# Nanobody mutations at the surface of a Rotaria PDZ domain-containing protein

The target was a PDZ domain-containing protein from Rotaria, possibly a single domain of it: MCQELPTFDYKDHWQEEEIVLERSSNDNDTSLGFRIAGGNDQPFVENFTSIIVIHITENGLVDRDGRLKLYDIILRVNGVDYSNIKHQTAVRILKMSRNIVQLLIRRLVPQLIEVIELKYSNGN

The starting binder was a nanobody: QLQLVESGGGLVQAGGSMRLSCAASRNIELFTVGWHRQAPGKQRELVAKIEVTKTAYADSVKGRFTISRDNTKNTVYLQMNSLKVEDTAVYYCAAVIVLLAIDYWGQGTQVTVSS

Predicted structure:
């Protein structure tokens, strides 16, 4: 039967970063340039309800900023907790955000990525 | 829960061909999907993988095996041609997202190549 990679209950294997995005006057009516999946009502896969980045639009604001990465887990947006949130609510808050968007994200630490990639030889 | 079910294995004579299928219970377009094999007494090894548009193959199967994906059927295939006795193994399908530490594996399908 299907199994996830070694069960990672290790909180110390994840790192957090705060990213502050700014829309310019030219960007006021445009999206931030990324898409999300997840939510407590729409898990990405079973047991994975986190809000995650699944697409970054080429040359969009997020892409030009460069700090947000594919598969980053979003933990907070402008003070709003994203760790247990419905998908549509997460989308709405991002859409309603003003020109300053403060994100707290979580991603795997580099050494664990290396271990996992070796398991699959030519990883992603 | 994502489930992967392999099919298409069996007995085949050396020089023959066989096509394996890996059917997923849901969309796996965002996953890297690979075929791995494990011969008796050996470690599991990657045979072929497909990631969006890129494919990669173990040296031992290049030119003989082809991996392909049909996202409308949530299925990944392994076409195996010019089979050799050394290809005898249990073949496993895996769907992986490395950056999220997520993998799913099927139960495997036996491929036996007789001389």
């Amino acid at each position: 039967m299907c199994q996830e990679l070694p069960t990672f209950d290790y909180k110390d294997h994840w790192q957090e970063e705060e990213i502050v995005l700014e829309r310019s006057s030219n960007d006021n009516d445009t999206s931030l340039g990324f898409r999300i999946a997840g939510g407590n009502d729409q898990p990405f896969v079973e047991n994975f309800t986190s809000i995650i980045v699944i697409h970054i639009t080429e040359n969009g604001l997020v892409d030009r900023d460069g700090r947000l990465k594919l598969y980053d887990i979003i933990l907070r947006v402008n003070g709003v907790d994203y760790s247990n949130i419905k998908h549509q609510t997460a989308v709405r808050i991002l859409k309603m955000s003003r020109n300053i968007v403060q994100l707290l994200i979580r991603r795997l630490v580099p050494q664990l990525i290396e271990v996992i990639e070796l398991k699959y030889s030519n990883g992603n | 829960q994502l489930q992967l079910v392999e099919s298409g294995g069996g007995l085949v004579q050396a020089g023959g061909s066989m096509r394996l299928s890996c059917a997923a219970s849901r969309n796996i377009e965002l996953f890297t999907v690979g075929w791995h094999r494990q011969a008796p007494g050996k470690q599991r090894e990657l045979v072929a993988k497909i990631e969006v548009t890129k494919t990669a193959y173990a040296d031992s199967v290049k030119g003989r095996f082809t991996i392909s994906r049909d996202n409308t059927k949530n299925t990944v295939y392994l076409q195996m041609n010019s089979l050799k006795v050394e290809d005898t193994a249990v073949y496993y399908c895996a769907a992986v997202i490395v950056l999220l530490a997520i993998d799913y594996w099927g139960q495997g399908t036996q491929v036996t190549v007789s001389s």

The site had two parts. One was a largely hydrophobic patch of loops and strands, including target Phe44, Val45, Phe48, Ile52 and Tyr71. The other was a helix bearing Ile113, Ile116, Lys119 and Tyr120. The nanobody's CDR3 spanned both, with CDR1 beside the patch and framework residues against the helix.

Numbering is sequential along each chain and follows no antibody scheme. All structures and outcomes here were computed, and none was measured. Each candidate was made from, and compared with, the baseline, meaning the best design up to that point.

## Leucine 30 to tyrosine and valine 96 to alanine

In the binder's CDR1, Leu30 rested on target Phe44 and became tyrosine. In CDR3, Val96 touched target Tyr120 and became alanine. The candidate scored below the baseline and was set aside. It could not be placed reliably on the target, so its contacts were unknown. Crowding at 30 or lost packing at 96 could have been responsible.

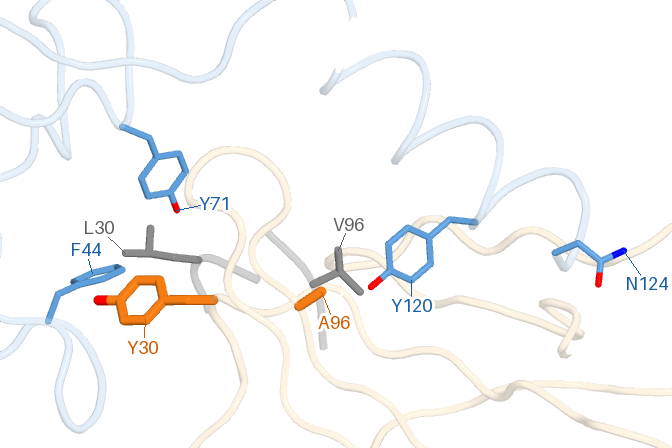
Leucine 30 to tyrosine and valine 96 to alanine near target Phe44 and Tyr120, with old side chains gray, new ones orange and target residues blue. Here and below, any dashes link polar atoms that lie close in one sampled model; a bond that most other predictions lack is treated as absent in the text.

## Leucine 100 to valine and isoleucine 102 to leucine

Binder Leu100, nestled among target Phe44, Phe48, Ile52 and Tyr71, was shortened to valine, while Ile102, against target Phe48, became leucine. These CDR3 mutations were predicted to diminish binding sharply, and no dependable bound structure emerged. Valine may have been too short to reach into the hydrophobic cluster, though the two effects could not be separated.

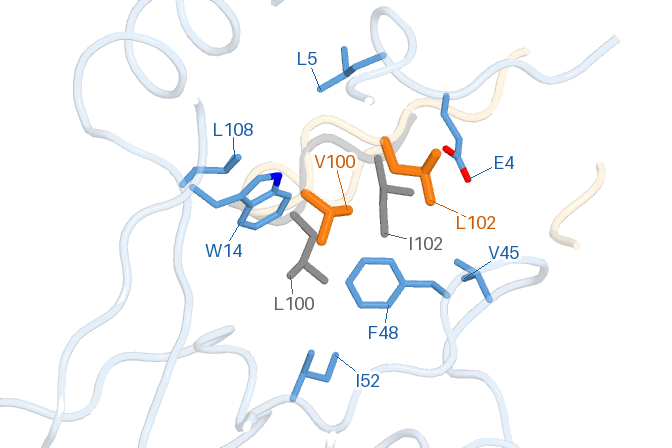
Leucine 100 to valine and isoleucine 102 to leucine, overlaid on the baseline pose near target Phe48 and Ile52.

## Leucine 99 to phenylalanine and leucine 100 to tryptophan

Aromatics replaced two CDR3 leucines: Leu99, which bridged target Tyr71 and Ile113, and Leu100, which sat in the hydrophobic cluster. The pair scored far below the baseline. The binder's position was uncertain, but two bulky neighbouring rings plausibly needed more room than this surface offered.

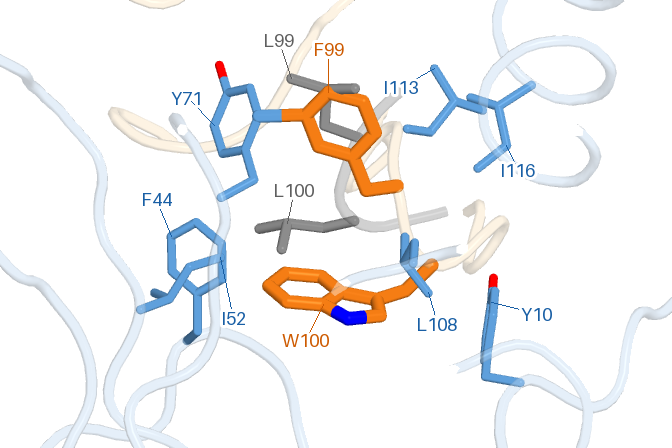
Leucine 99 to phenylalanine and leucine 100 to tryptophan among target Phe44, Ile52, Tyr71 and Ile113.

## Valine 96 to proline

Binder Val96, which leaned on target Tyr120, became proline. This mutation alone was predicted to destabilize the complex severely, leaving no trustworthy contacts to inspect. Proline lacks an amide hydrogen and restricts the backbone, so it may have distorted the base of CDR3.

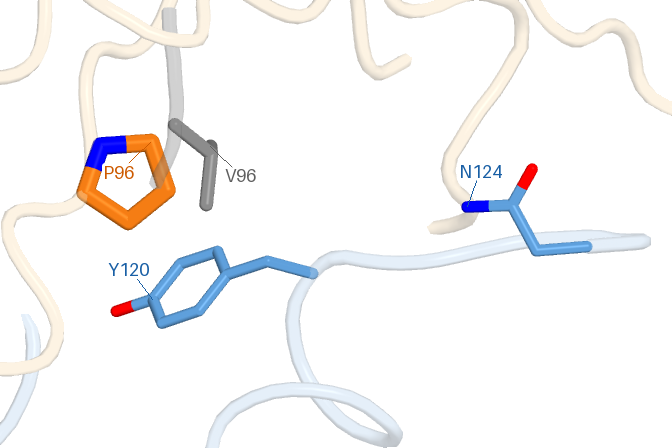
Valine 96 to proline beside target Tyr120 and Asn124.

## Valine 96 to tyrosine

The same small binder side chain against target Tyr120 was exchanged for tyrosine. The candidate scored above the baseline and took its place. Tyr96 kept the contact, while binder Phe31 gained one with target Phe44 and binder Val98 one with Tyr120. The ring probably offered the helix a broader packing surface and helped the surrounding loops settle.

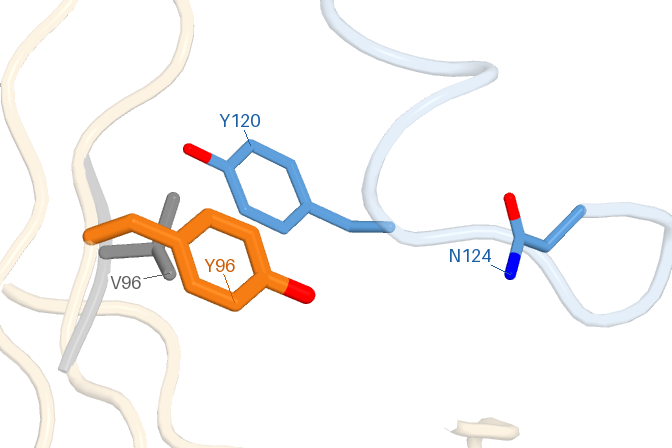
Valine 96 to tyrosine beside target Tyr120 and Asn124.

## Aspartate 103 to tyrosine

In CDR3, Asp103 formed a salt bridge with target Lys119, and both hydrogen-bonded to and lay against target Tyr120. Replacing it with tyrosine was predicted to diminish binding. The ring reached target Leu5, Ile116 and Tyr120, but both polar interactions disappeared. Binder Leu30, Phe31 and Val98 also lost touch with target Ile54, Phe44 and Tyr120, respectively. The new packing apparently could not repay those losses.

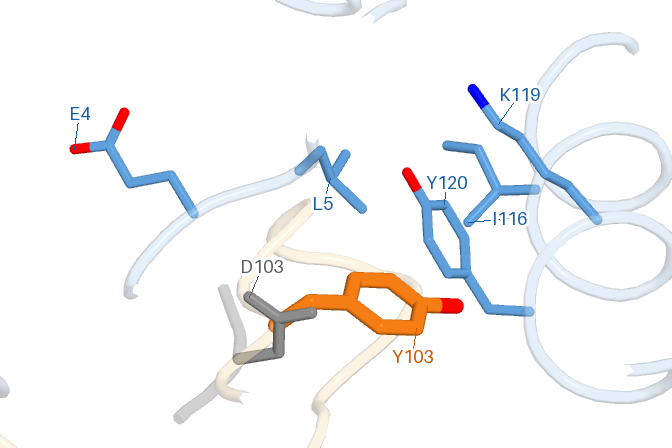
Aspartate 103 to tyrosine with target Leu5, Ile116, Lys119 and Tyr120.

## Aspartate 103 to alanine

Binder Asp103, still paired with target Lys119 and Tyr120 in the baseline, was trimmed to alanine. This candidate scored below the baseline. Ala103 touched Tyr120 but made neither polar interaction. Elsewhere, binder His36 gained contact with Tyr120, and binder Val98 traded that residue for target Ile113. With both a large and a small replacement falling short, the carboxylate itself seemed to matter.

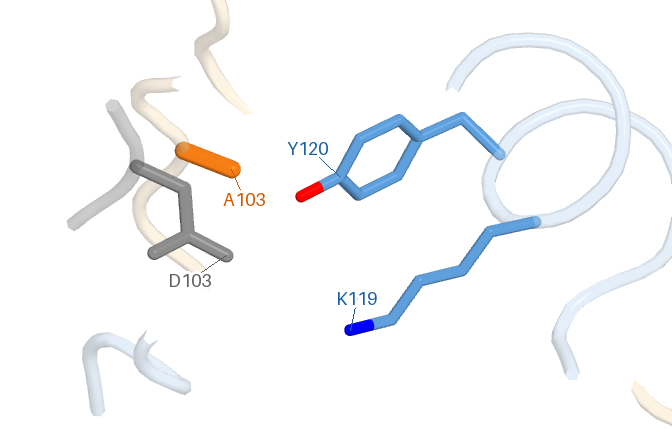
Aspartate 103 to alanine with target Lys119 and Tyr120.

## Phenylalanine 31 to leucine and leucine 100 to isoleucine

Phe31 in CDR1, lying against target Phe44, became leucine, and binder Leu100 in the hydrophobic cluster became isoleucine. Together they were predicted to destabilize the complex greatly, and no clear binding mode was found. Both mutations preserved hydrophobicity, which suggested that shape counted, whether the flat ring at 31 or the position of the branch at 100.

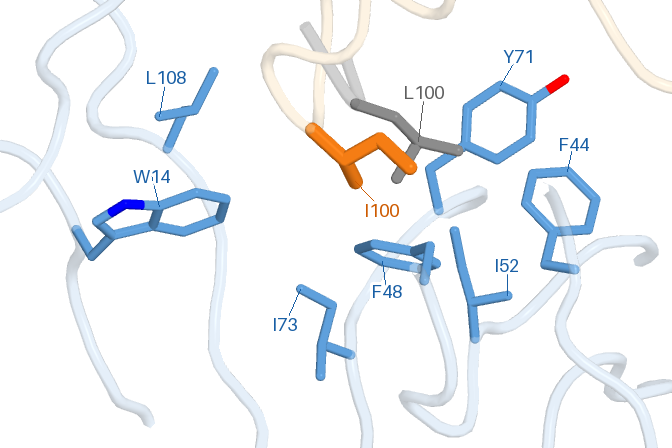
Leucine 100 to isoleucine among target Phe44, Phe48, Ile52 and Tyr71.

## Arginine 26 to glutamine and phenylalanine 31 to isoleucine

Both CDR1 residues engaged target Phe44, Arg26 by a hydrogen bond to its backbone and Phe31 by packing. With glutamine and isoleucine in their places, the candidate scored far below the baseline. Its placement was unresolved, but altering two holds on one target loop may have loosened that side of the interface.

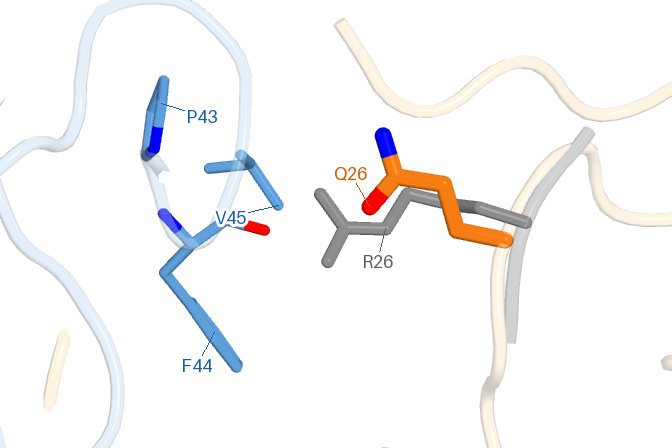
Arginine 26 to glutamine, overlaid on the baseline pose near target Pro43, Phe44 and Val45.

## Phenylalanine 31 to methionine and tyrosine 104 to aspartate

Binder Phe31 and Tyr104, covering target Phe44 and Val45 respectively, became methionine and aspartate. The mutations were predicted to diminish binding substantially, and the modelled arrangement was too uncertain to read. Removing two rings and introducing a charge beside a nonpolar loop was probably a poor match.

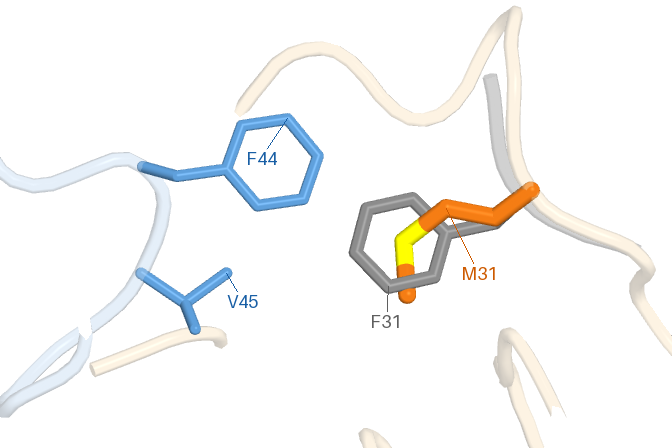
Phenylalanine 31 to methionine, overlaid on the baseline pose near target Phe44 and Val45.

## Arginine 26 to tyrosine, tyrosine 96 to tryptophan and leucine 99 to alanine

Binder Arg26, bonded to the target's Phe44 backbone, became tyrosine. Tyr96, on target Tyr120, grew to tryptophan, and Leu99, between target Tyr71 and Ile113, shrank to alanine. The combination was predicted to boost binding, and all three mutations entered the baseline.

Tyr26 now lay on target Val45, Trp96 stayed on Tyr120, and Ala99 kept only Tyr71. Binder Val98 picked up target Ile113, while binder Ile102 lost a contact with target Phe44. The larger ring may have covered Tyr120 better, and alanine may have made room for Val98, but no single mutation could be credited.

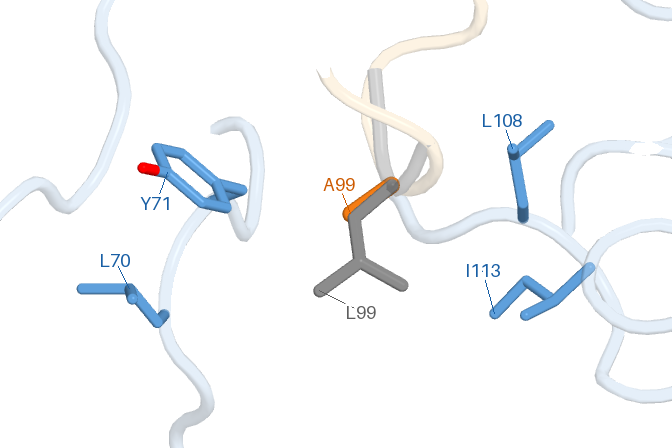
Leucine 99 to alanine near target Leu70, Tyr71, Leu108 and Ile113.

## Valine 98 to methionine, leucine 100 to methionine and tyrosine 104 to histidine

In CDR3, Val98 fitted against target Ile113, Ile116, Glu117 and Tyr120, Leu100 occupied the hydrophobic cluster, and Tyr104 only grazed target Val45 and Glu46. With methionine at the first two positions and histidine at the third, the candidate scored far below the baseline. No convincing complex was modelled. Long, flexible methionines may have fitted poorly where compact, branched side chains had sat.

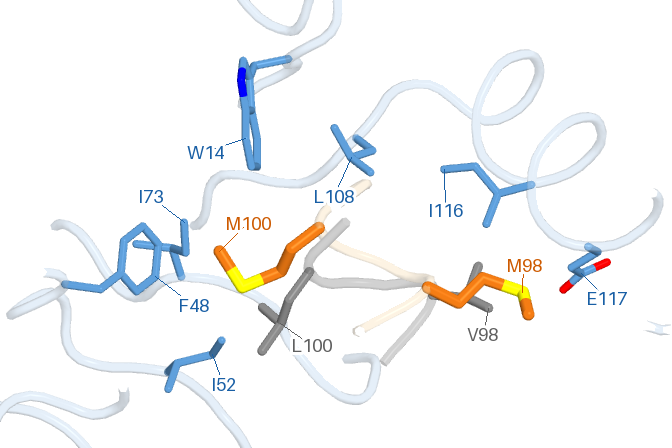
Valine 98 and leucine 100 to methionine near target Phe48, Ile52, Ile116 and Glu117.

## Tyrosine 26 to arginine and valine 52 to phenylalanine

Binder Tyr26, against target Val45, returned to arginine, and Val52 in CDR2, which had no consistent target contact, became phenylalanine. The pair was predicted to stabilize the complex and was carried forward. Phe52 reached target Leu70, while Arg26 merely brushed target Phe44 and Val45, without its earlier hydrogen bond. A wider interface was one possible explanation, although either mutation could have contributed.

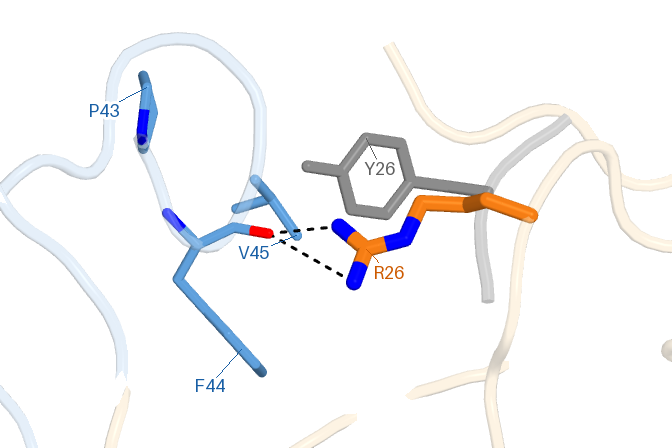
Tyrosine 26 to arginine beside target Pro43, Phe44 and Val45.

## Phenylalanine 52 to methionine

Binder Phe52, resting on target Leu70, was exchanged for methionine. The candidate scored about level with the baseline, which kept phenylalanine. Met52 made no persistent contact with the target, so the packing against Leu70 seemed to add little and was unlikely to explain the preceding gain by itself.

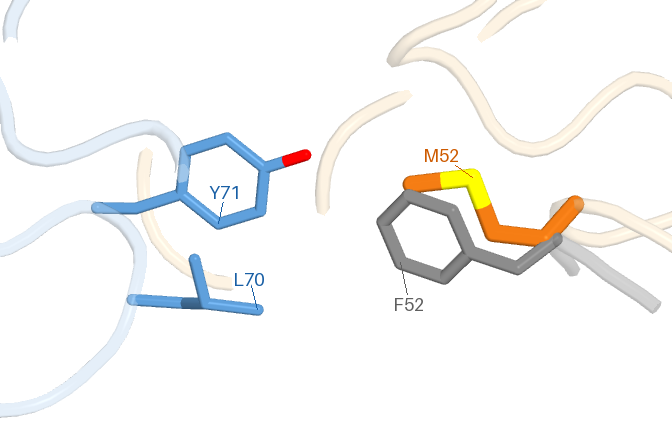
Phenylalanine 52 to methionine beside target Leu70 and Tyr71.

## Tryptophan 96 to tyrosine and alanine 99 to tryptophan

Binder Trp96, on target Tyr120, went back to tyrosine, and Ala99, on target Tyr71, grew to tryptophan. This was predicted to diminish binding markedly. Tyr96 still met Tyr120, and Trp99 touched target Tyr71 and Ile113, but binder His36 lost a hydrogen bond to the Tyr120 backbone. The contacts did not fully explain so large a drop. Bulk at 99 may have shifted the binder against the helix, though the smaller ring at 96 could also have mattered.

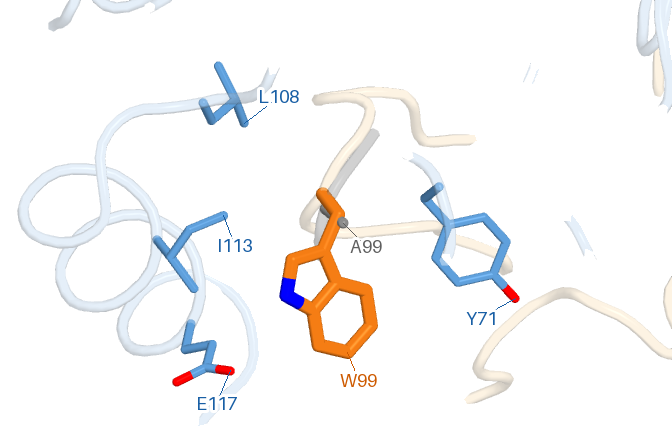
Alanine 99 to tryptophan near target Tyr71, Leu108, Ile113 and Glu117.

## Leucine 100 to phenylalanine

Phenylalanine replaced binder Leu100 amid target Phe44, Phe48, Ile52 and Tyr71. The candidate scored below the baseline, so leucine stayed. Phe100 met the same neighbours, leaving no lost contact to blame. A rigid, flat ring presumably matched the space less well.

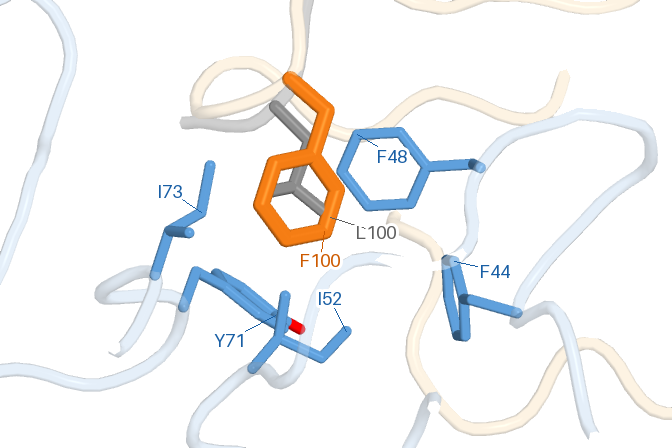
Leucine 100 to phenylalanine among target Phe44, Phe48, Ile52 and Tyr71.

## The final design and what the target wants

The best design overall came from the candidate that restored Arg26 and introduced Phe52: QLQLVESGGGLVQAGGSMRLSCAASRNIELFTVGWHRQAPGKQRELVAKIEFTKTAYADSVKGRFTISRDNTKNTVYLQMNSLKVEDTAVYYCAAWIVALAIDYWGQGTQVTVSS

It differed from the starting nanobody by Phe52, Trp96 and Ala99, and scored far above it. Its interface was predicted with moderate confidence.

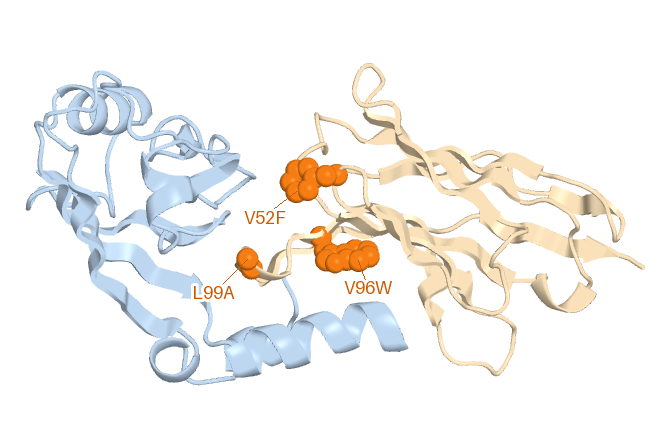
The final complex, with the target pale blue, the binder pale orange and side chains that differ from the start as orange spheres.

The predictions favored a binder whose CDR3 held both parts of the site. Against the target helix, they preferred an aromatic at binder position 96 to cover Tyr120, and aspartate at 103 to pair with Lys119 and Tyr120. In the hydrophobic cluster they preferred leucine at 100. Every candidate that replaced it scored lower, although only phenylalanine was tested alone.

Less directly, the combined mutations favored keeping binder Phe31 against target Phe44, a compact valine at 98 against the helix, and a small residue at 99. Binder position 52 accepted phenylalanine or methionine about equally. The predictions argued against proline at 96, removal of the carboxylate at 103, reshaping the side chain at 100 and, more tentatively, bulky aromatics at 99.